Mutating a minibinder against bacterial ribosomal protein bL17

The starting design was a 65-residue minibinder with three helices and an extended tail, set against bL17, a protein of the bacterial large ribosomal subunit. All structures and binding effects here were predicted by computation, not measured.

Target: MRHLKAGRKLGRNSSHRKAMYRNMVTSLMVHGRIRTTEAKAKELRRYAERVITLGKRITPSDLEGLSGAELEKAKAARLHNIRRARNWVHDPDALNRVFGEYAERYKERPGGYTRIYKAGFRGGDNAPMAIIELVETPPPATEEGPAADEVAADPVGGAVADGGEE

Starting design: PPESPEEVIERIFRRMQERAAKGLPATPSLAELKAPFGDEYREVFHALIALNGRELGDFEVLPRQ

Structure prediction before any mutation:
Amino acid sequence: MRHLKAGRKLGRNSSHRKAMYRNMVTSLMVHGRIRTTEAKAKELRRYAERVITLGKRITPSDLEGLSGAELEKAKAARLHNIRRARNWVHDPDALNRVFGEYAERYKERPGGYTRIYKAGFRGGDNAPMAIIELVETPPPATEEGPAADEVAADPVGGAVADGGEE
Amino acid sequence: PPESPEEVIERIFRRMQERAAKGLPATPSLAELKAPFGDEYREVFHALIALNGRELGDFEVLPRQ
């Protein structure tokens, strides 16, 4: 009965969940915004921001300042990071955006490349829903310090303040 | 007569649903979409992923605002 400690057939469930999150990361990078459950949005954020961090390590601007052997070394390191990110981003165009447009967009940002907003409840099972989106404004003009909205997306189980969103 | 583009999409999506029901990765390959859809194969790929996510209750793609 020892494999019953793993009880949920973790290998199979893990493979299915990984495929789901790969699709969600890809869709987020392609479209910039998706709606899902709060729990999934919170987990998706971890994968999405890790992918963006890989893109930021060596940006196109970083390569422009290099030549000769240093340029070839940086290109090889960047390809290594692209290979890692491809585990999560199926679409080559989305991957190019991660390593191009998004890399430059988030270069100054120390973290928090995504935002999670409450999006009500799903009618059938009353699941708490959220919208996760890529941050588009390079300077956070209205954000002073930690983004409180992102913290509000952490609680599941209905302790959300939904007043005024009607 | 060959399948219409919508019939191809429906066939591929049914296959995705069958694979998902077995706990297998359901994502279609880009290669199988290139021939039937040409320049639009990426849009079809993204639409299939979005449709699958919606049908499974995993996620919905939102329009940009």

The binder's second and third helices faced target residues His90 to Asp93, and the third also reached the helix carrying target Asn23 and Val30. The tail ran along the target strand from Arg33 to Thr36, pairing with it through backbone hydrogen bonds. Each candidate was made from and compared with the reference, meaning the best design so far.

1. R42D replaced an arginine in helix 3 that lay against target Asp93 and formed a salt bridge with it. Predicted affinity decreased sharply. The binder could not be placed reliably, perhaps because the new carboxylate was repelled by the target's aspartates.

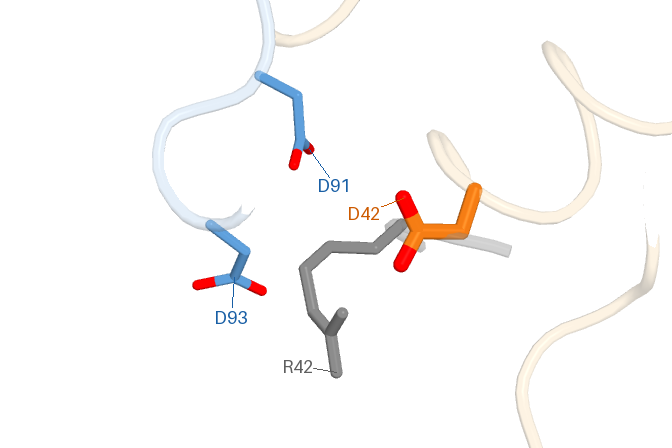
R42D overlaid on the reference pose, with the old side chain gray, the new one orange, and target Asp91 and Asp93 blue. In every panel, a dashed line is a polar contact in that particular model; the text counts only contacts that most of the models share.

2. F59L changed the tail phenylalanine nestled among target Asn23, Met24, Ser27 and Ile34. This candidate was far less likely to bind, by the model. No dependable pose emerged, and leucine may be too small to fill this space between helix and strand.

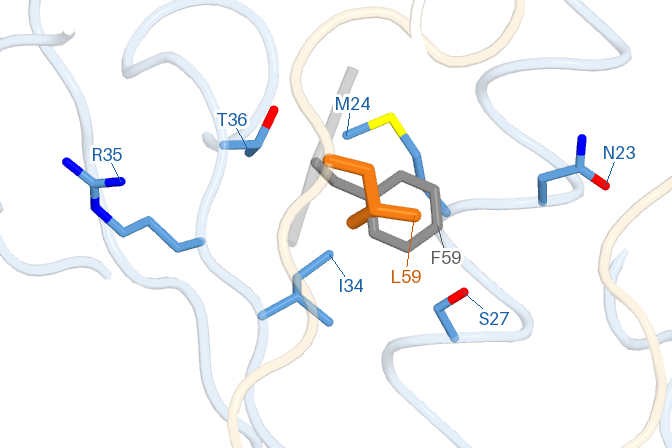
F59L with target Asn23, Met24, Ser27 and Ile34.

3. F45R replaced a helix 3 phenylalanine that rested on target His90. The mutation was predicted to be advantageous, and this became the reference. Arg45 formed a salt bridge with target Asp91, suggesting that a positive charge suited this acidic patch. Elsewhere, binder Ala20 gained a backbone hydrogen bond to target His16, while binder His46 stopped packing against Asp91.

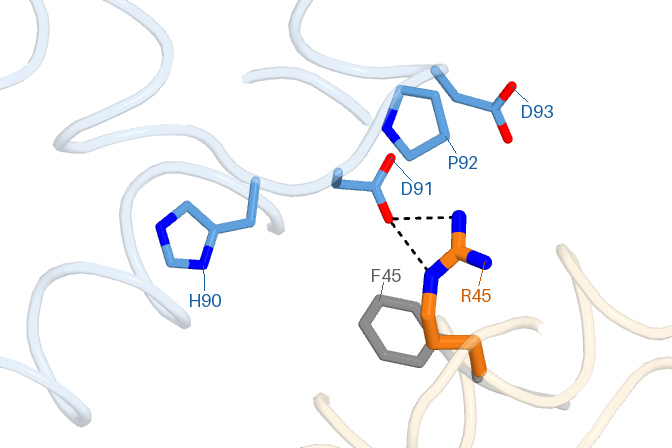
F45R beside target residues His90 to Asp93.

4. K22Q/R45V/H46K altered Lys22, which grazed target Arg12; Arg45, paired with target Asp91; and His46, which hydrogen-bonded to that aspartate and touched target Val30 and Asp93. The combination was predicted to be severely damaging. It gave no trustworthy pose, plausibly because both partners of Asp91 changed at once.

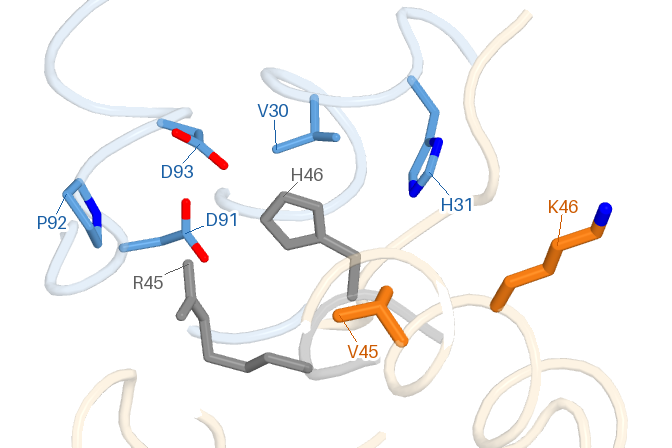
R45V/H46K overlaid on the reference pose near target Val30, Asp91 and Asp93.

5. R45L/E60Q/R64D changed two salt-bridging residues, Arg45 (to target Asp91) and Glu60 (to target Arg35), along with Arg64, which leaned on target His31 and bonded to its backbone. Predicted affinity decreased greatly, and the placement became uncertain. Losing these polar contacts probably outweighed any relief from removing a positive charge near target Arg97.

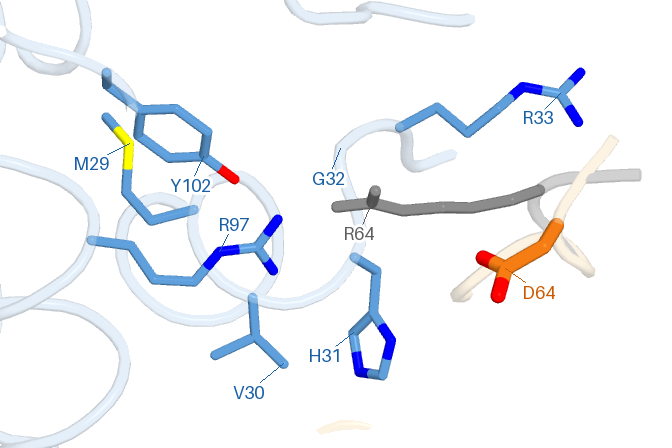
R64D with target His31, Arg33 and Arg97.

6. L30V/F59L/R64Y mutated the residues touching target Pro92, the pocket around target Met24, and target His31, respectively. By the model, binding was much less likely. There was no reliable complex to inspect, but F59L had been harmful alone and may have been sufficient here.

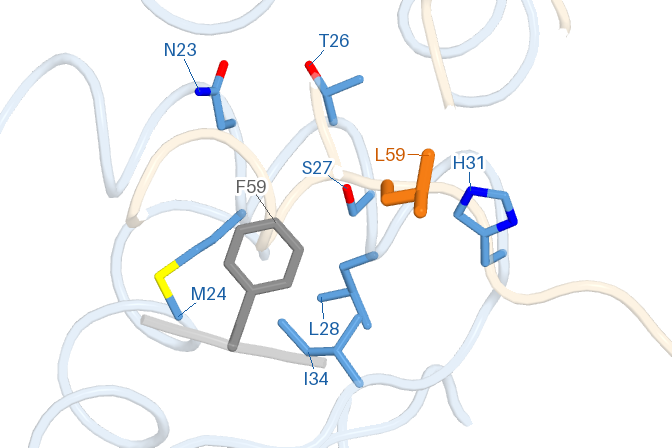
F59L overlaid on the reference pose among target Asn23, Met24, Ser27 and Ile34.

7. H46I/I49A/F59T replaced His46, bonded to target Asp91; Ile49, resting on target Asn23; and Phe59 in its pocket. A large decrease in predicted affinity followed, with no convincing pose. The loss of a hydrogen-bonding group and much nonpolar bulk was a likely cause, although the mutations' shares could not be separated.

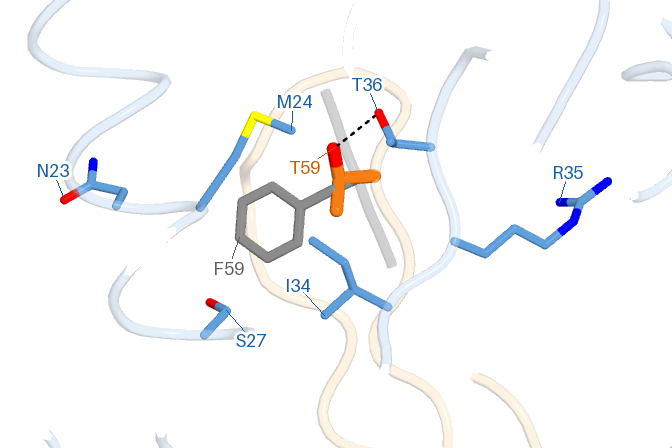
F59T with target Asn23, Met24, Ser27 and Ile34.

8. F59W enlarged the ring sitting against target Asn23, Met24, Ser27 and Ile34. It was predicted to be very damaging. Tryptophan kept those neighbours, reached target Met20 and hydrogen-bonded to Ser27, so the contacts did not explain the result. The larger indole may have fitted with strain.

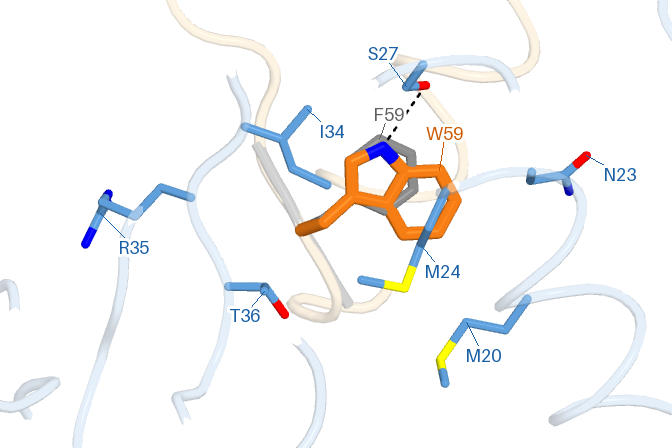
F59W among target Met20, Met24, Ser27 and Ile34.

9. E6R/A35K/R45L changed two residues without steady target contacts, in helix 1 and a loop, plus the arginine paired with target Asp91. The candidate was less likely to bind, by the model. Leu45 only brushed Asp91, binder Ala20 lost its bond to target His16, and binder Arg64 lay near the like-charged target Arg105. The missing salt bridge seemed the simplest explanation, though it was not isolated.

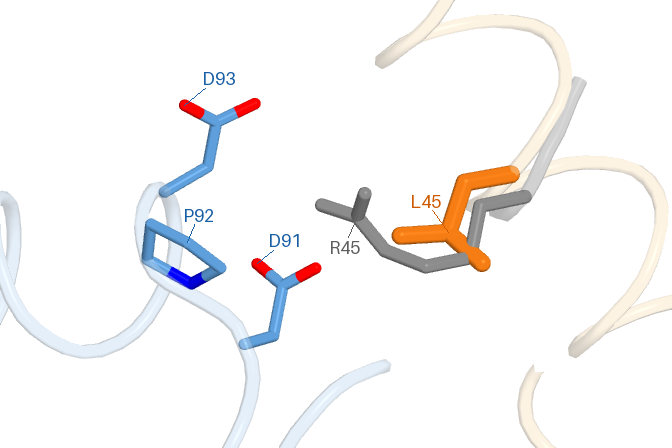
R45L beside target Asp91, Pro92 and Asp93.

10. R42K/R45H/P63Q replaced the arginines paired with target Asp93 and Asp91, and the tail proline whose backbone bonded to target Arg33. Predicted affinity decreased. Lys42 kept the salt bridge and touched target Pro92, whereas His45 met Asp91 through packing and a hydrogen bond. Gln63 hardly reached Arg33, and binder Ala20 again lost its bond. Weaker charge pairing or a looser tail could have been responsible.

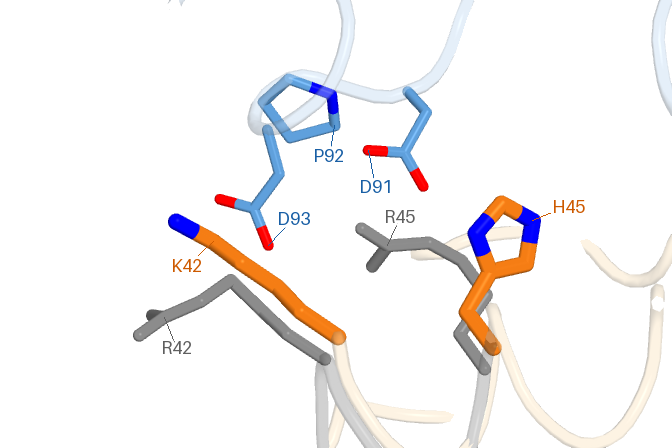
R42K/R45H facing target Asp91, Pro92 and Asp93.

11. F59Y added a hydroxyl to the ring lodged between target Asn23, Met24, Ser27 and Ile34. It was predicted to be tolerated, with affinity about unchanged, and the reference stayed. Tyr59 hydrogen-bonded to Ser27 but gave up packing on Asn23, while binder His46 gained a bond to target Asp93. A single six-membered ring appeared to suit the pocket.

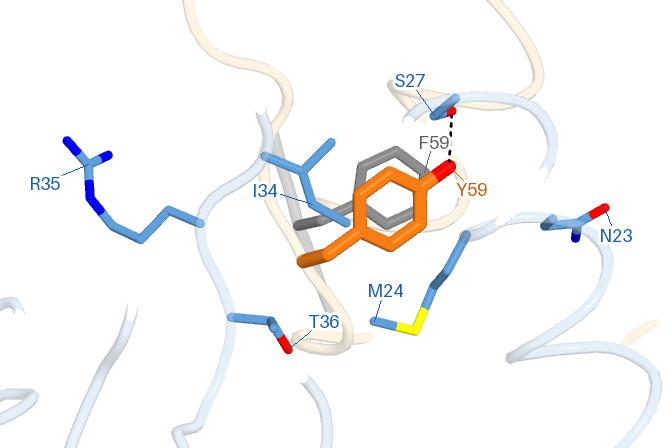
F59Y with target Asn23, Met24, Ser27 and Ile34.

12. H46Q exchanged the helix 3 histidine that touched target Val30 and Asp93 and hydrogen-bonded to target Asp91. The model made this candidate far less likely to bind and found no firm placement. Glutamine can also form hydrogen bonds, so the shape of the imidazole ring probably mattered.

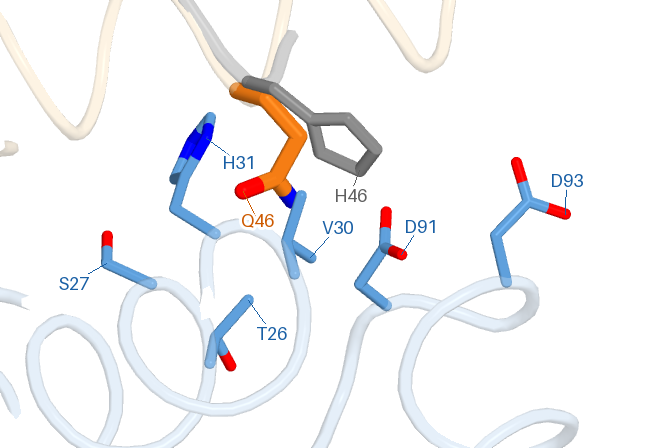
H46Q near target Val30, Asp91 and Asp93.

13. N52M replaced a helix 3 asparagine in faint contact with target Asn23. Predicted affinity increased, and the mutation joined F45R in the reference. Met52 had no steady target contact and binder Ala20 lost its bond to target His16, so the interface offered no explanation. Methionine's greater helix propensity may have helped.

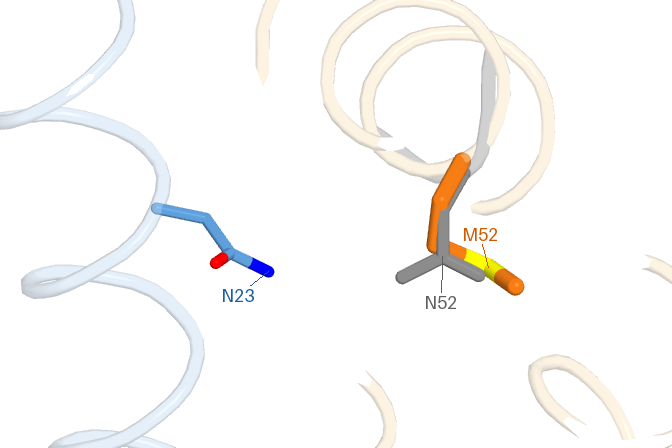
N52M with target Asn23.

14. L30Y/R42V/L56N changed Leu30 in helix 2, which rested on target Pro92; Arg42, which touched Pro92 and salt-bridged target Asp93; and Leu56, which had no lasting target contact. The set was predicted to be advantageous, and all three entered the reference. Tyr30 lay against target Asp91 and Pro92, hydrogen-bonding to Asp91 and the backbone of Asp93. Val42 still touched Asp93, and Asn56 made no steady contact. The tyrosine's contacts may have outweighed the lost salt bridge, but no mutation could be credited alone.

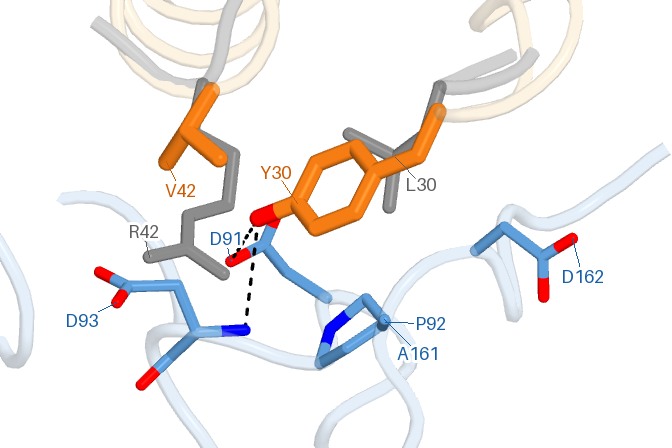
L30Y/R42V beside target Asp91, Pro92 and Asp93.

15. I49T put a smaller, polar residue where helix 3 pressed on target Asn23. Predicted affinity decreased steeply. Thr49 only skimmed target Asn23 and Ser27, and the pose shifted: binder Pro25 met target His90, while binder Tyr30 lost its hold on target Asp91 and Pro92. Isoleucine's bulk seemed to help seat the helices.

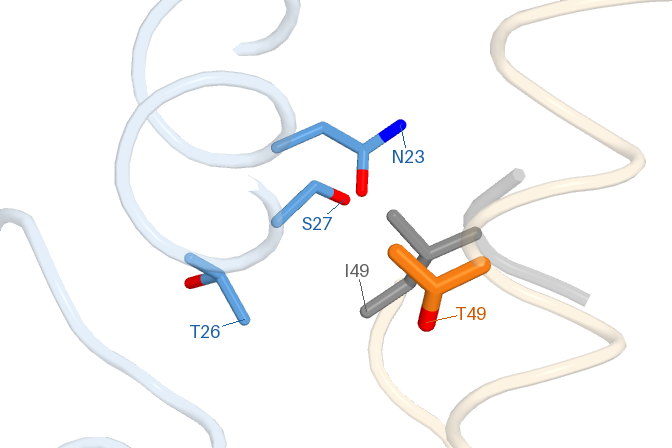
I49T with target Asn23, Thr26 and Ser27.

16. Y30K swapped the tyrosine spanning target Asp91 to Asp93 for lysine. This was predicted to be highly damaging. Lys30 made no steady contact, the binder moved, and its Arg45 gained a salt bridge to target Asp93. A flexible positive side chain apparently could not replace the ring and hydroxyl, even beside acidic residues.

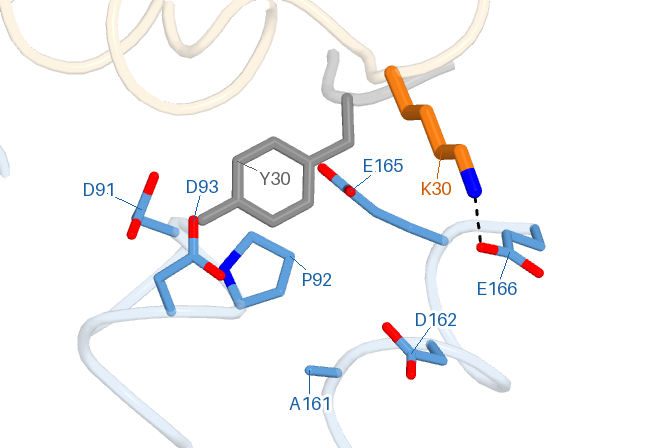
Y30K near target Asp91, Pro92 and Asp93.

17. A26G removed the methyl group from a loop residue with no persistent target contact. Binding became less likely, by the model. Gly26 made no steady contact either, but binder Tyr30 stopped packing against target Asp91. A more flexible loop may have loosened the neighbouring helix 2.

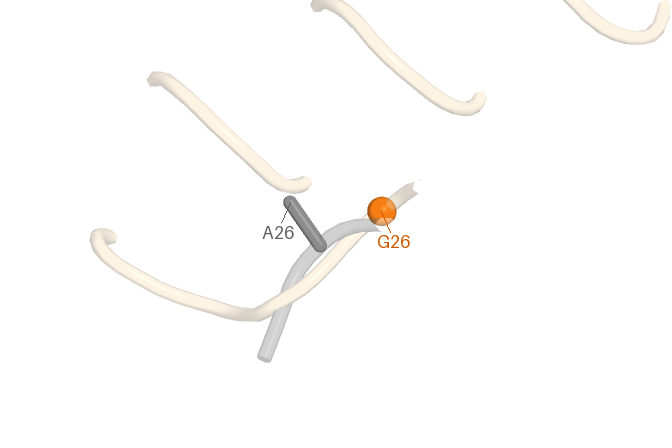
A26G, with no target residue near enough to draw.

18. G23H/V61H/L62W enlarged Gly23, a loop residue grazing target His16; Val61, against target His31; and Leu62, which paired with the backbone of target Arg33 and touched Arg33, Ile34, Arg35 and Ile131. Predicted affinity decreased drastically, leaving no reliable pose. Crowding along the target strand was one possible cause.

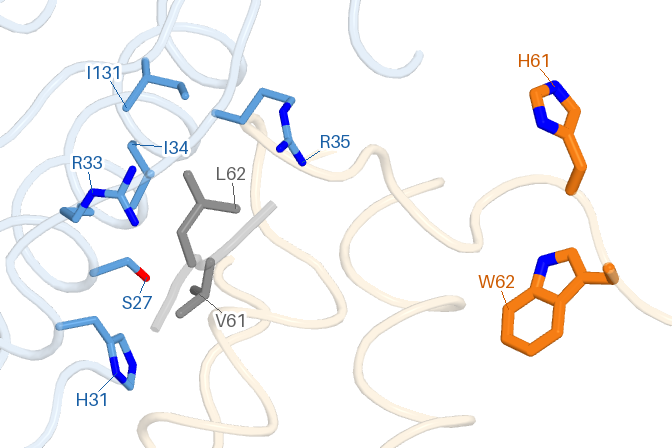
V61H/L62W overlaid on the reference pose with target His31, Arg33, Arg35 and Ile131.

The best design was candidate 14, carrying L30Y/R42V/F45R/N52M/L56N. By the model, it was far more likely to bind than the starting design, and its interface was predicted with confidence.

Final design: PPESPEEVIERIFRRMQERAAKGLPATPSYAELKAPFGDEYVEVRHALIALMGRENGDFEVLPRQ

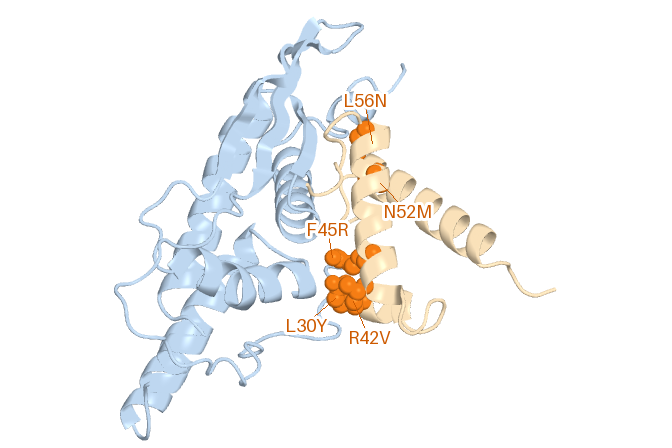
The final complex, with the target pale blue, the binder pale orange and the mutated side chains as orange spheres.

The predictions favored a binder that held two regions of bL17. At target Asp91 to Asp93, they favored tyrosine at binder position 30 for packing and hydrogen bonds, arginine at 45 for a salt bridge, and histidine at 46. Position 42 could be valine, at least alongside Tyr30 and Asn56. Along the target strand and its neighbouring helix, they favored phenylalanine or tyrosine at 59 and isoleucine at 49. Binder Glu60 and Leu62 supplied the backbone pairing, with a salt bridge and nonpolar packing respectively, though neither was mutated alone. Away from the contacts, methionine was preferred to asparagine at 52.

The predictions argued against aspartate at 42, leucine or tryptophan at 59, glutamine at 46, threonine at 49, lysine at 30 and glycine at 26. Bulky rings at 61 and 62 were also suspect, on the weaker evidence of one combined candidate.